Designing a helical minibinder against ribosomal protein bS6m

The most distinctive residue of this site is an arginine at the start of a target helix, which the starting binder surrounds with glutamates and a leucine. Its charged tip can form salt bridges while its long stem serves as nonpolar surface. It belongs to the small ribosomal subunit protein bS6m of placental mammals, a component of the mitochondrial ribosome.

Target sequence: MPRYELALILKAMQRPETAAALKRTIEALMDRGAIVRDLENLGEKALPYRMSAHNQQHNRGGYFLVDFYAPTTTVESVVEHLSRDIDVIRGNIVKHPLTQELKECEGIVPVPPEEKLYSTKKRRK

Starting binder, 71 residues: QERAARFAQLARLMANGDGEAASEFEAFLEAILEEAERAAENESEEERERRERRIQYVRYINFGLPPPPPQ

Co-folded model of the target and the binder:
Amino acid sequence: MPRYELALILKAMQRPETAAALKRTIEALMDRGAIVRDLENLGEKALPYRMSAHNQQHNRGGYFLVDFYAPTTTVESVVEHLSRDIDVIRGNIVKHPLTQELKECEGIVPVPPEEKLYSTKKRRK
Amino acid sequence: QERAARFAQLARLMANGDGEAASEFEAFLEAILEEAERAAENESEEERERRERRIQYVRYINFGLPPPPPQ
Repeated sequence: MPRYELALILKAMQRPETAAALKRTIEALMDRGAIVRDLENLGEKALPYRMSAHNQQHNRGGYFLVDFYAPTTTVESVVEHLSRDIDVIRGNIVKHPLTQELKECEGIVPVPPEEKLYSTKKRRK
Repeated sequence: QERAARFAQLARLMANGDGEAASEFEAFLEAILEEAERAAENESEEERERRERRIQYVRYINFGLPPPPPQ
């Protein structure tokens, strides 16, 4: 199973509510066949913009990273589930950085991955 | 390391329908949140910079924002 990282931002809540929201997120992952490995709490920080989520304005959020394995088909389903959670401001899943780093070889490798590292065309946003 | 293993263990037991593990998992999450608050109070400059970079990574993934200027 591929290894992923969920970049999660929860609304600013008290500790019990935040824990409950995290529990729901982990359950959603596991219900869809994921094997969770770790959770990192990065702390509460200002959002880059004042944002509306679920008819509420937010200036701050709790930032988390979740490390997990899952079938490729699970990713979209989890993101959809998170978009419906009232306590989740944003959540997106990417391949785990260590997996991405394994594709970056220095110098000697004659045939790099087809997408090739450092594609700048996707940075035009 | 040992925290990650315990996190994974409790989550797996909760997924198997163990109600005691589900309560322990929620308490473990609260402890992680409390620990981060204490760690922030005693955080070294290097640890703070690493944590800030990881926050910007999460912002990039969710908002497409560039990393902050070097400082």

The binder has three helices. Helix 1 lies against target M30 and the strand running from V36 to L39. Helix 2 follows the target helix that carries the arginine, R15. Helix 3 crosses the target's sheet, covering A7, I9, L42, Y63 and L65, with salt bridges around the edge.

However plausible they look, all the structures and binding effects here are computed, and none is measured. Each variant is made from the best design so far and compared with it.

The first variant is Y57K, and its predicted affinity is essentially unaltered. On binder helix 3, Y57 hydrogen bonds to target E5 and rests against target L65. Lysine keeps both partners, reaching E5 with a salt bridge instead. This looks like an even trade, perhaps because an exposed charge pair gains little over its interactions with water. Tyrosine stays.

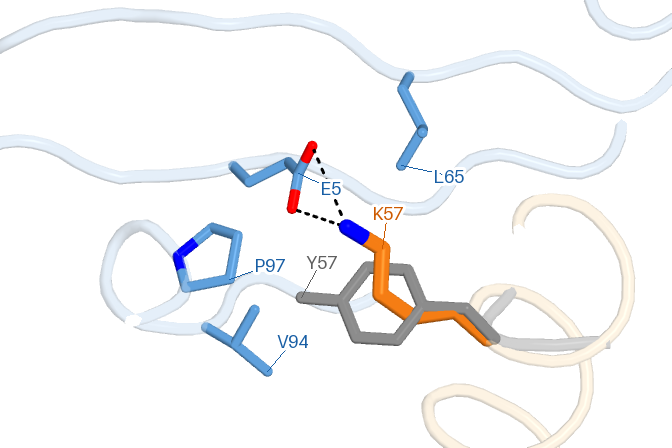
Y57K beside target E5, L65, V94 and P97, with the old side chain in gray, the new one in orange and target residues in blue. Here and below, any dashes link polar atoms that lie close in one sampled model; some don't hold up in repeat predictions, and the text doesn't count them.

With E30Y+L33Y, the computed consequence for complex formation is a loss. Both positions are on helix 2. Y30 keeps the glutamate's contacts with target R15 and P16 and adds A19. At 33, leucine touches target R15, T18, A19 and F64, whereas tyrosine gives up A19 and F64. The salt bridge from binder E26 to target K23 also goes. A long ring with a polar tip may fit the leucine's niche poorly, though either mutation could be responsible.

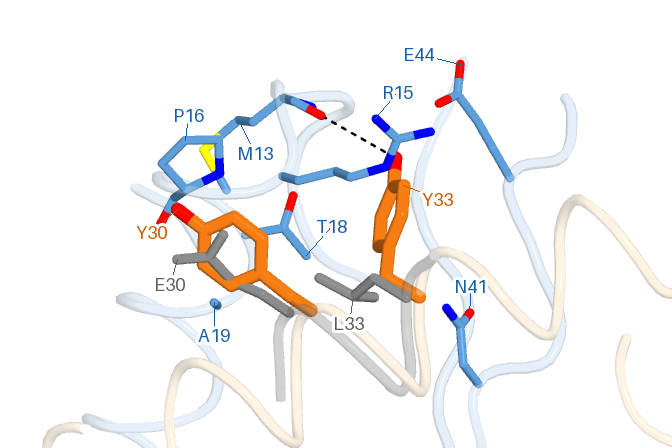
L33Y and E30Y with nearby target residues, including R15, P16, T18 and A19.

When M14E+N62W is applied, binding is expected to weaken. M14 on helix 1 lies across target K23 and E27, so a glutamate there gains a salt bridge to the first but sits close to the like charge of the second. On helix 3, N62 hydrogen bonds to the backbone of target A7, G91 and N92. Tryptophan gives up most of that network and lies toward target E5, L65, V94 and P97. Charge repulsion and excess bulk are both reasonable suspects.

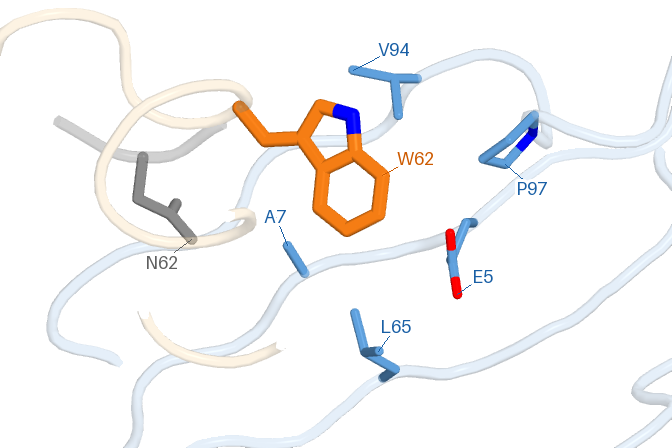
N62W among target E5, A7, L65, V94 and P97, with the old binder laid onto the new pose.

Grafting L33F+R59Y onto the best design so far loosens its predicted grip. F33 retains the leucine's partners and adds target L22 and N41, while binder A36 loses N41. On helix 3, Y59 preserves the arginine's hydrogen bonds to target Y63 and the A46 backbone, and also reaches P48. The contacts look richer, so they do not explain the loss.

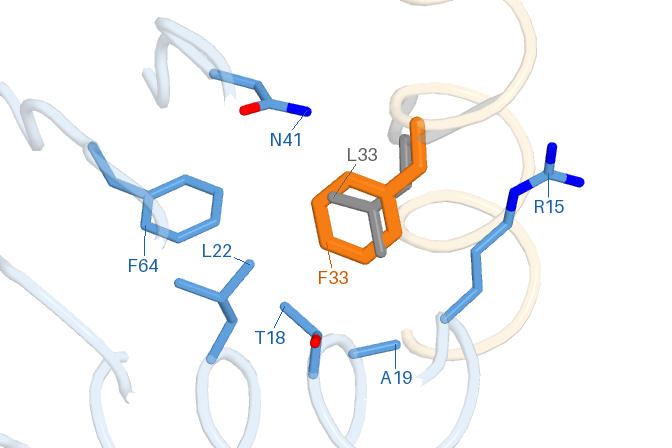
L33F with target R15, T18, A19, L22, N41 and F64.

For R51I, modelled affinity is about the same. This helix 3 arginine leans on target L42 and hydrogen bonds to its backbone. Isoleucine keeps only the nonpolar contact, which suggests that the hydrogen bond is worth little or is easily compensated. The mutation is not kept.

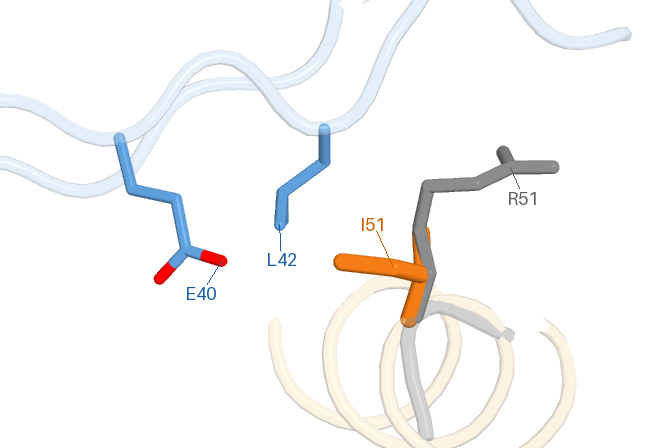
R51I next to target E40 and L42.

F7Q+P67Q comes out as a loss for predicted complex formation. F7 on helix 1 spreads its ring over target I26 and the strand from V36 to L39, but glutamine only grazes R37 and D38. Neighbouring contacts shift too, with binder A4 leaving target D38 and binder A11 leaving target M30. Loop position 67 makes no lasting contact in either form. Losing the aromatic anchor is the likelier cause, although removing a proline could affect the binder itself.

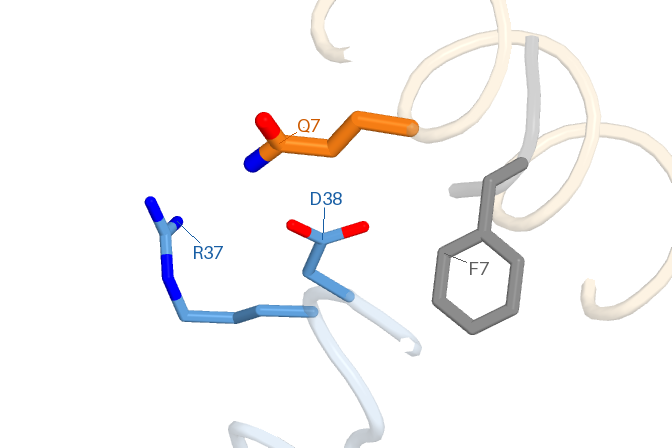
F7Q near target R37 and D38, with the old binder superimposed on the new pose.

With A4N+V58F+F63V in place, the modelled interaction weakens. On helix 1, A4 rests on target D38, which asparagine only brushes. V58 sits in the middle of the helix 3 interface, against target A7, I9, Y63 and L65, and phenylalanine there loses I9 and Y63 while picking up L42. Shrinking binder F63 to valine keeps target P48 and M51 but drops I9 and R90. Both helix 3 mutations thus withdraw from target I9, which may leave the sheet less well covered.

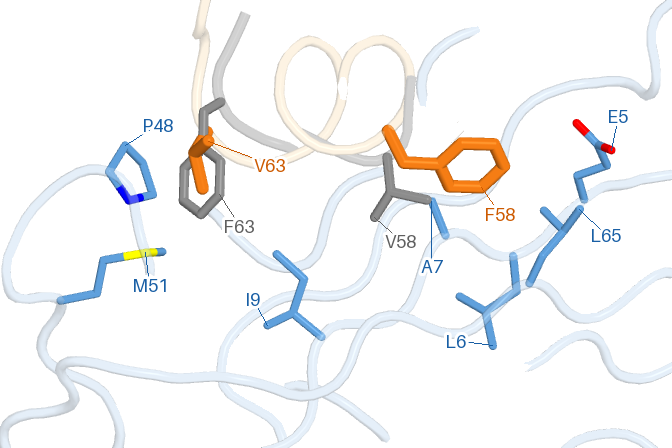
V58F and F63V with target residues including A7, I9, P48, M51 and L65.

Adding A4R+F63A leaves the computed hold on the target about where it was. R4 forms a salt bridge with target D38, while A63 loses the ring's contacts with target I9, P48, M51 and R90. Binder I61 also gains a backbone hydrogen bond with target N92. Either the gains offset the loss, or F63 matters less than its contacts imply. Neither mutation is carried forward.

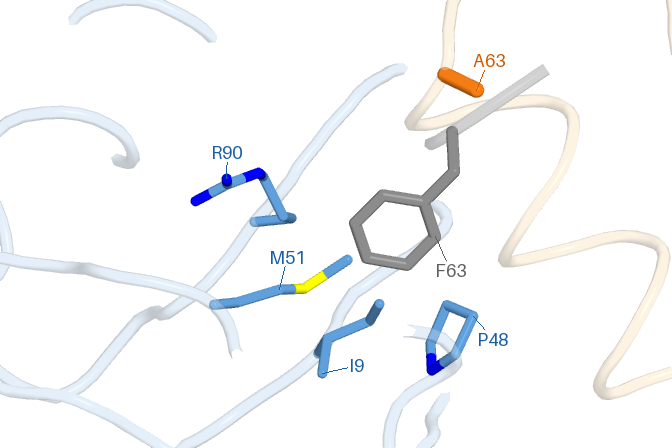
F63A with target I9, P48, M51 and R90.

Predicted affinity for A22S+E30L is roughly unaltered. On helix 2, A22 hardly reaches target K23, whereas serine hydrogen bonds to it. Leucine at 30 stays against target R15 and exchanges P16 for A19. The glutamate it replaces makes no salt bridge, which may be why the charge can go. The starting design remains the best so far.

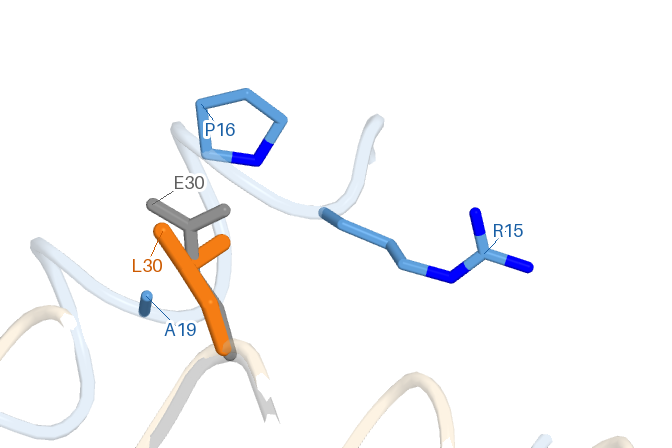
E30L beside target R15, P16 and A19.

Y60F+L65F makes no clear difference to modelled complex formation. Y60 on helix 3 touches and hydrogen bonds to target R123, and binder L65, in the following loop, touches target P48. Neither phenylalanine keeps a steady contact, so these peripheral interactions appear to contribute little. The variant is set aside.

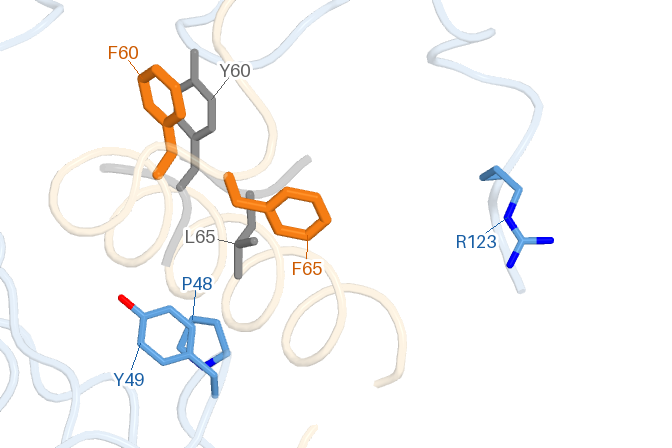
Y60F and L65F with target P48, Y49 and R123.

When R59H is applied, binding is predicted to strengthen. The arginine on helix 3 lies against target Y63 and hydrogen bonds to it and to the A46 backbone. Histidine loses the A46 bond, keeps both interactions with Y63 and adds contact with target P48. A compact ring may fill this spot while giving up less flexibility than arginine must. Tyrosine also reaches P48, but it is larger and comes paired with L33F in the earlier variant, so the comparison is not clean. R59H is carried forward.

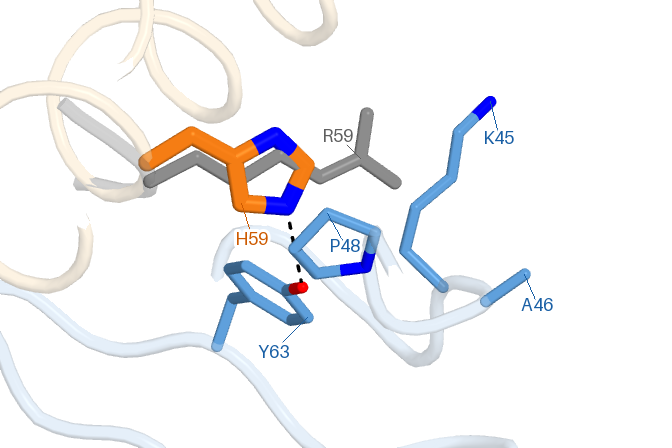
R59H among target K45, A46, P48 and Y63.

Putting A15R onto this new best design slackens its predicted grip. Binder position 15, on helix 1, touches target M30 as either alanine or arginine. A long charged side chain may be a poor neighbour for methionine, but the contacts change too little to establish a reason.

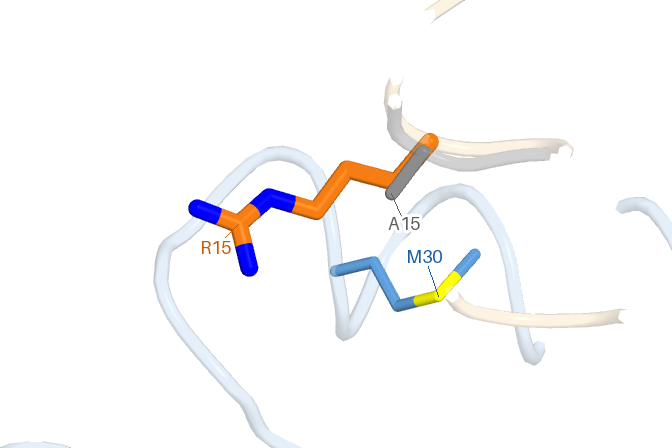
A15R next to target M30.

Computed affinity for F7I+A8G+L33F is compromised. Of the broad patch under binder F7, isoleucine retains only target V36. Glycine at 8 loses the alanine's contact with target R37, and glycine also tends to destabilize helices. F33 touches the same residues as the leucine, which in this background include target L22. The visible damage is mostly on helix 1, echoing the F7Q variant, though L33F cannot be cleared.

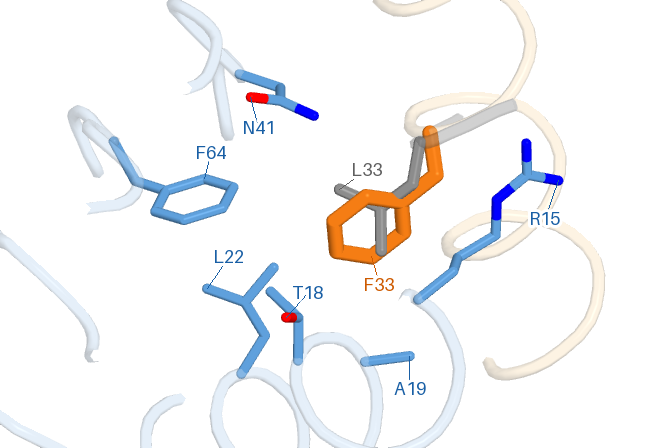
L33F surrounded by target R15, T18, A19, L22, N41 and F64.

For R12F+E34D+I55Q, the predicted effect on complex formation is a loss. Position 12 on helix 1 only skims target M30 either way, and D34 on helix 2 keeps the salt bridge to target R15. On helix 3, Q55 retains the isoleucine's partners, target L42, K45 and Y63, and adds a hydrogen bond to the L42 backbone. Placing an amide in this largely nonpolar setting may cost more than the bond repays, but the mutations are not tested separately.

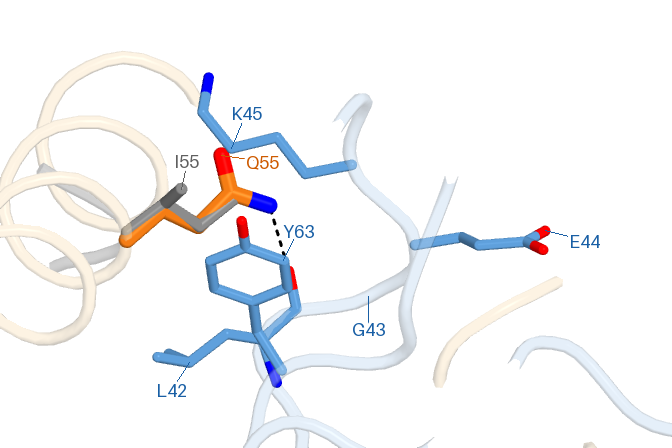
I55Q with target L42, G43, E44, K45 and Y63.

With A4R+A8L, binding is expected to persist much as before. R4 again makes a salt bridge to target D38, and L8 touches target R37 as the alanine does. Meanwhile binder F7 loses R37 and binder E26 loses its salt bridge to target K23. The contacts seem to be redistributed without net benefit, and neither mutation is kept.

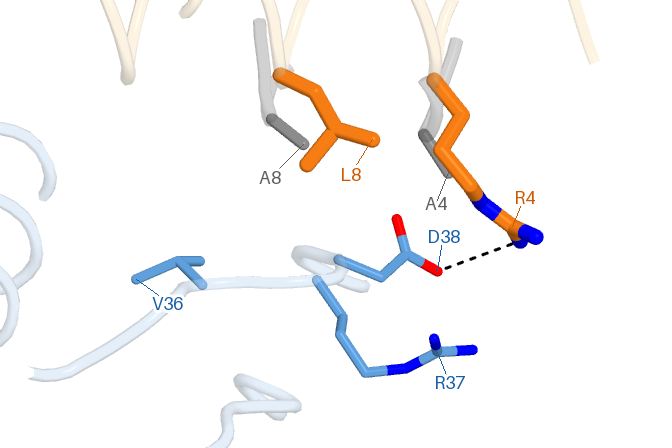
A4R and A8L along target V36, R37 and D38.

Grafting E37Y+N62L onto the best design so far improves its modelled grip. On helix 2, Y37 rests against target R15 in place of a salt bridge. On helix 3, leucine exchanges the asparagine's hydrogen bonds for close contact with target A7, I9, R90, G91 and N92. An amide must shed water to make those bonds, so a nonpolar group of similar size may do better, and it stays in the spot that tryptophan largely leaves. The credit cannot be divided, and both mutations go forward.

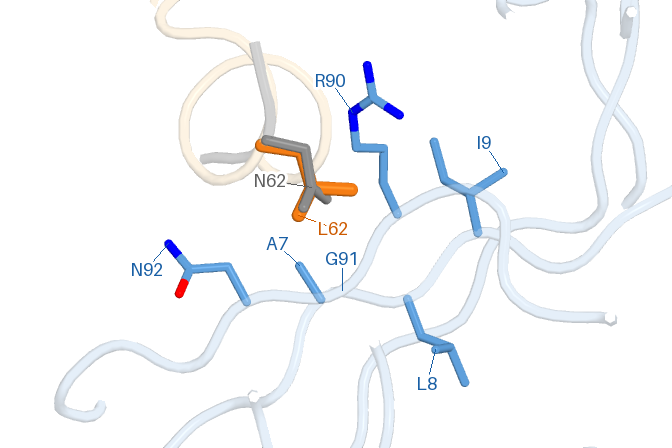
N62L against target A7, L8, I9, R90, G91 and N92.

For A8L alone, predicted affinity is effectively unaltered. In the current design, binder A8 has no persistent target contact, and leucine only just reaches target I35. The position seems too far out on the rim for extra bulk to help, and alanine stays.

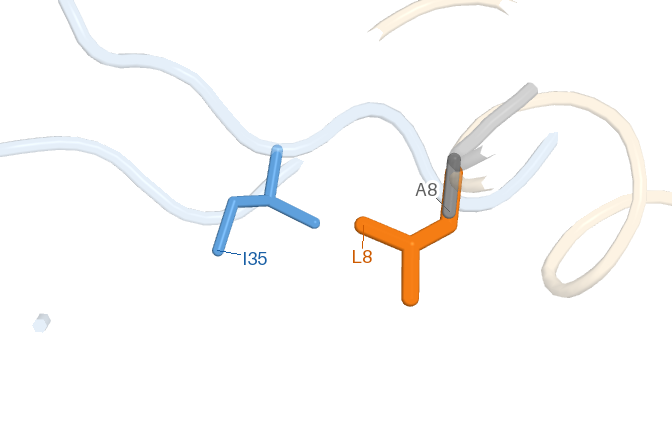
A8L near target I35.

A11L+I32W+Y37E yields a gain in computed complex formation. On helix 1, A11 by now scarcely meets target M30, while leucine settles against both M30 and V36. On helix 2, I32 touches only target L39, whereas tryptophan extends over L39, E40, N41 and F64. Y37E restores the original glutamate and its salt bridge to target R15. Binder R3 and A4 lose polar contacts with the target strand, a cost apparently outweighed by fuller packing, the restored charge pair or both. All three mutations are kept.

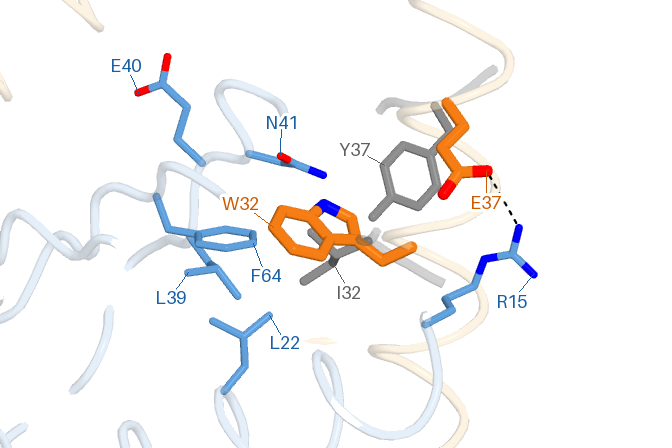
I32W and Y37E with target R15, L22, L39, E40, N41 and F64.

That variant is the best overall. It differs from the start by A11L+I32W+R59H+N62L, is predicted to bind far better, and has a confidently modelled interface.

Final sequence: QERAARFAQLLRLMANGDGEAASEFEAFLEAWLEEAERAAENESEEERERRERRIQYVHYILFGLPPPPPQ

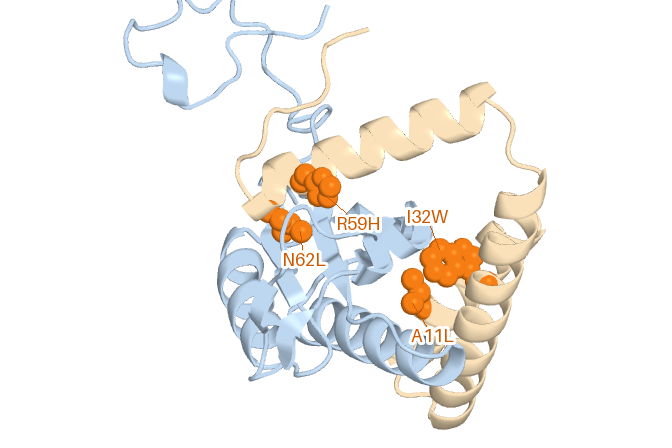
The whole final complex, with the target in pale blue, the binder in pale orange and side chains that differ from the start as orange spheres.

So what does this target want? Over its sheet, the predictions favor medium-sized aliphatic side chains at binder 55, 58 and 62, with histidine at 59 against target P48 and Y63. That histidine is the only gain traced to a single mutation. Around this patch, binder R50, R54 and E52 keep salt bridges to target E40, E5 and K45, though their worth is untested. On helices 1 and 2, the favored design has phenylalanine at 7 and leucine at 11 near target V36, tryptophan at 32 and leucine at 33 reaching target F64, and glutamate at 37 facing target R15.

The predictions disfavor arginine at binder 15. Less directly, since these mutations come in combinations, they argue against replacing F7, putting aromatic rings at 33, 58 or 62, or making 55 polar. Variants at binder 51, 57, 60 and 65, or with arginine at 4 or leucine at 8, change little. On the whole, the models favor side chains sized to fit the target's nonpolar patches over additional polar contacts at the rim.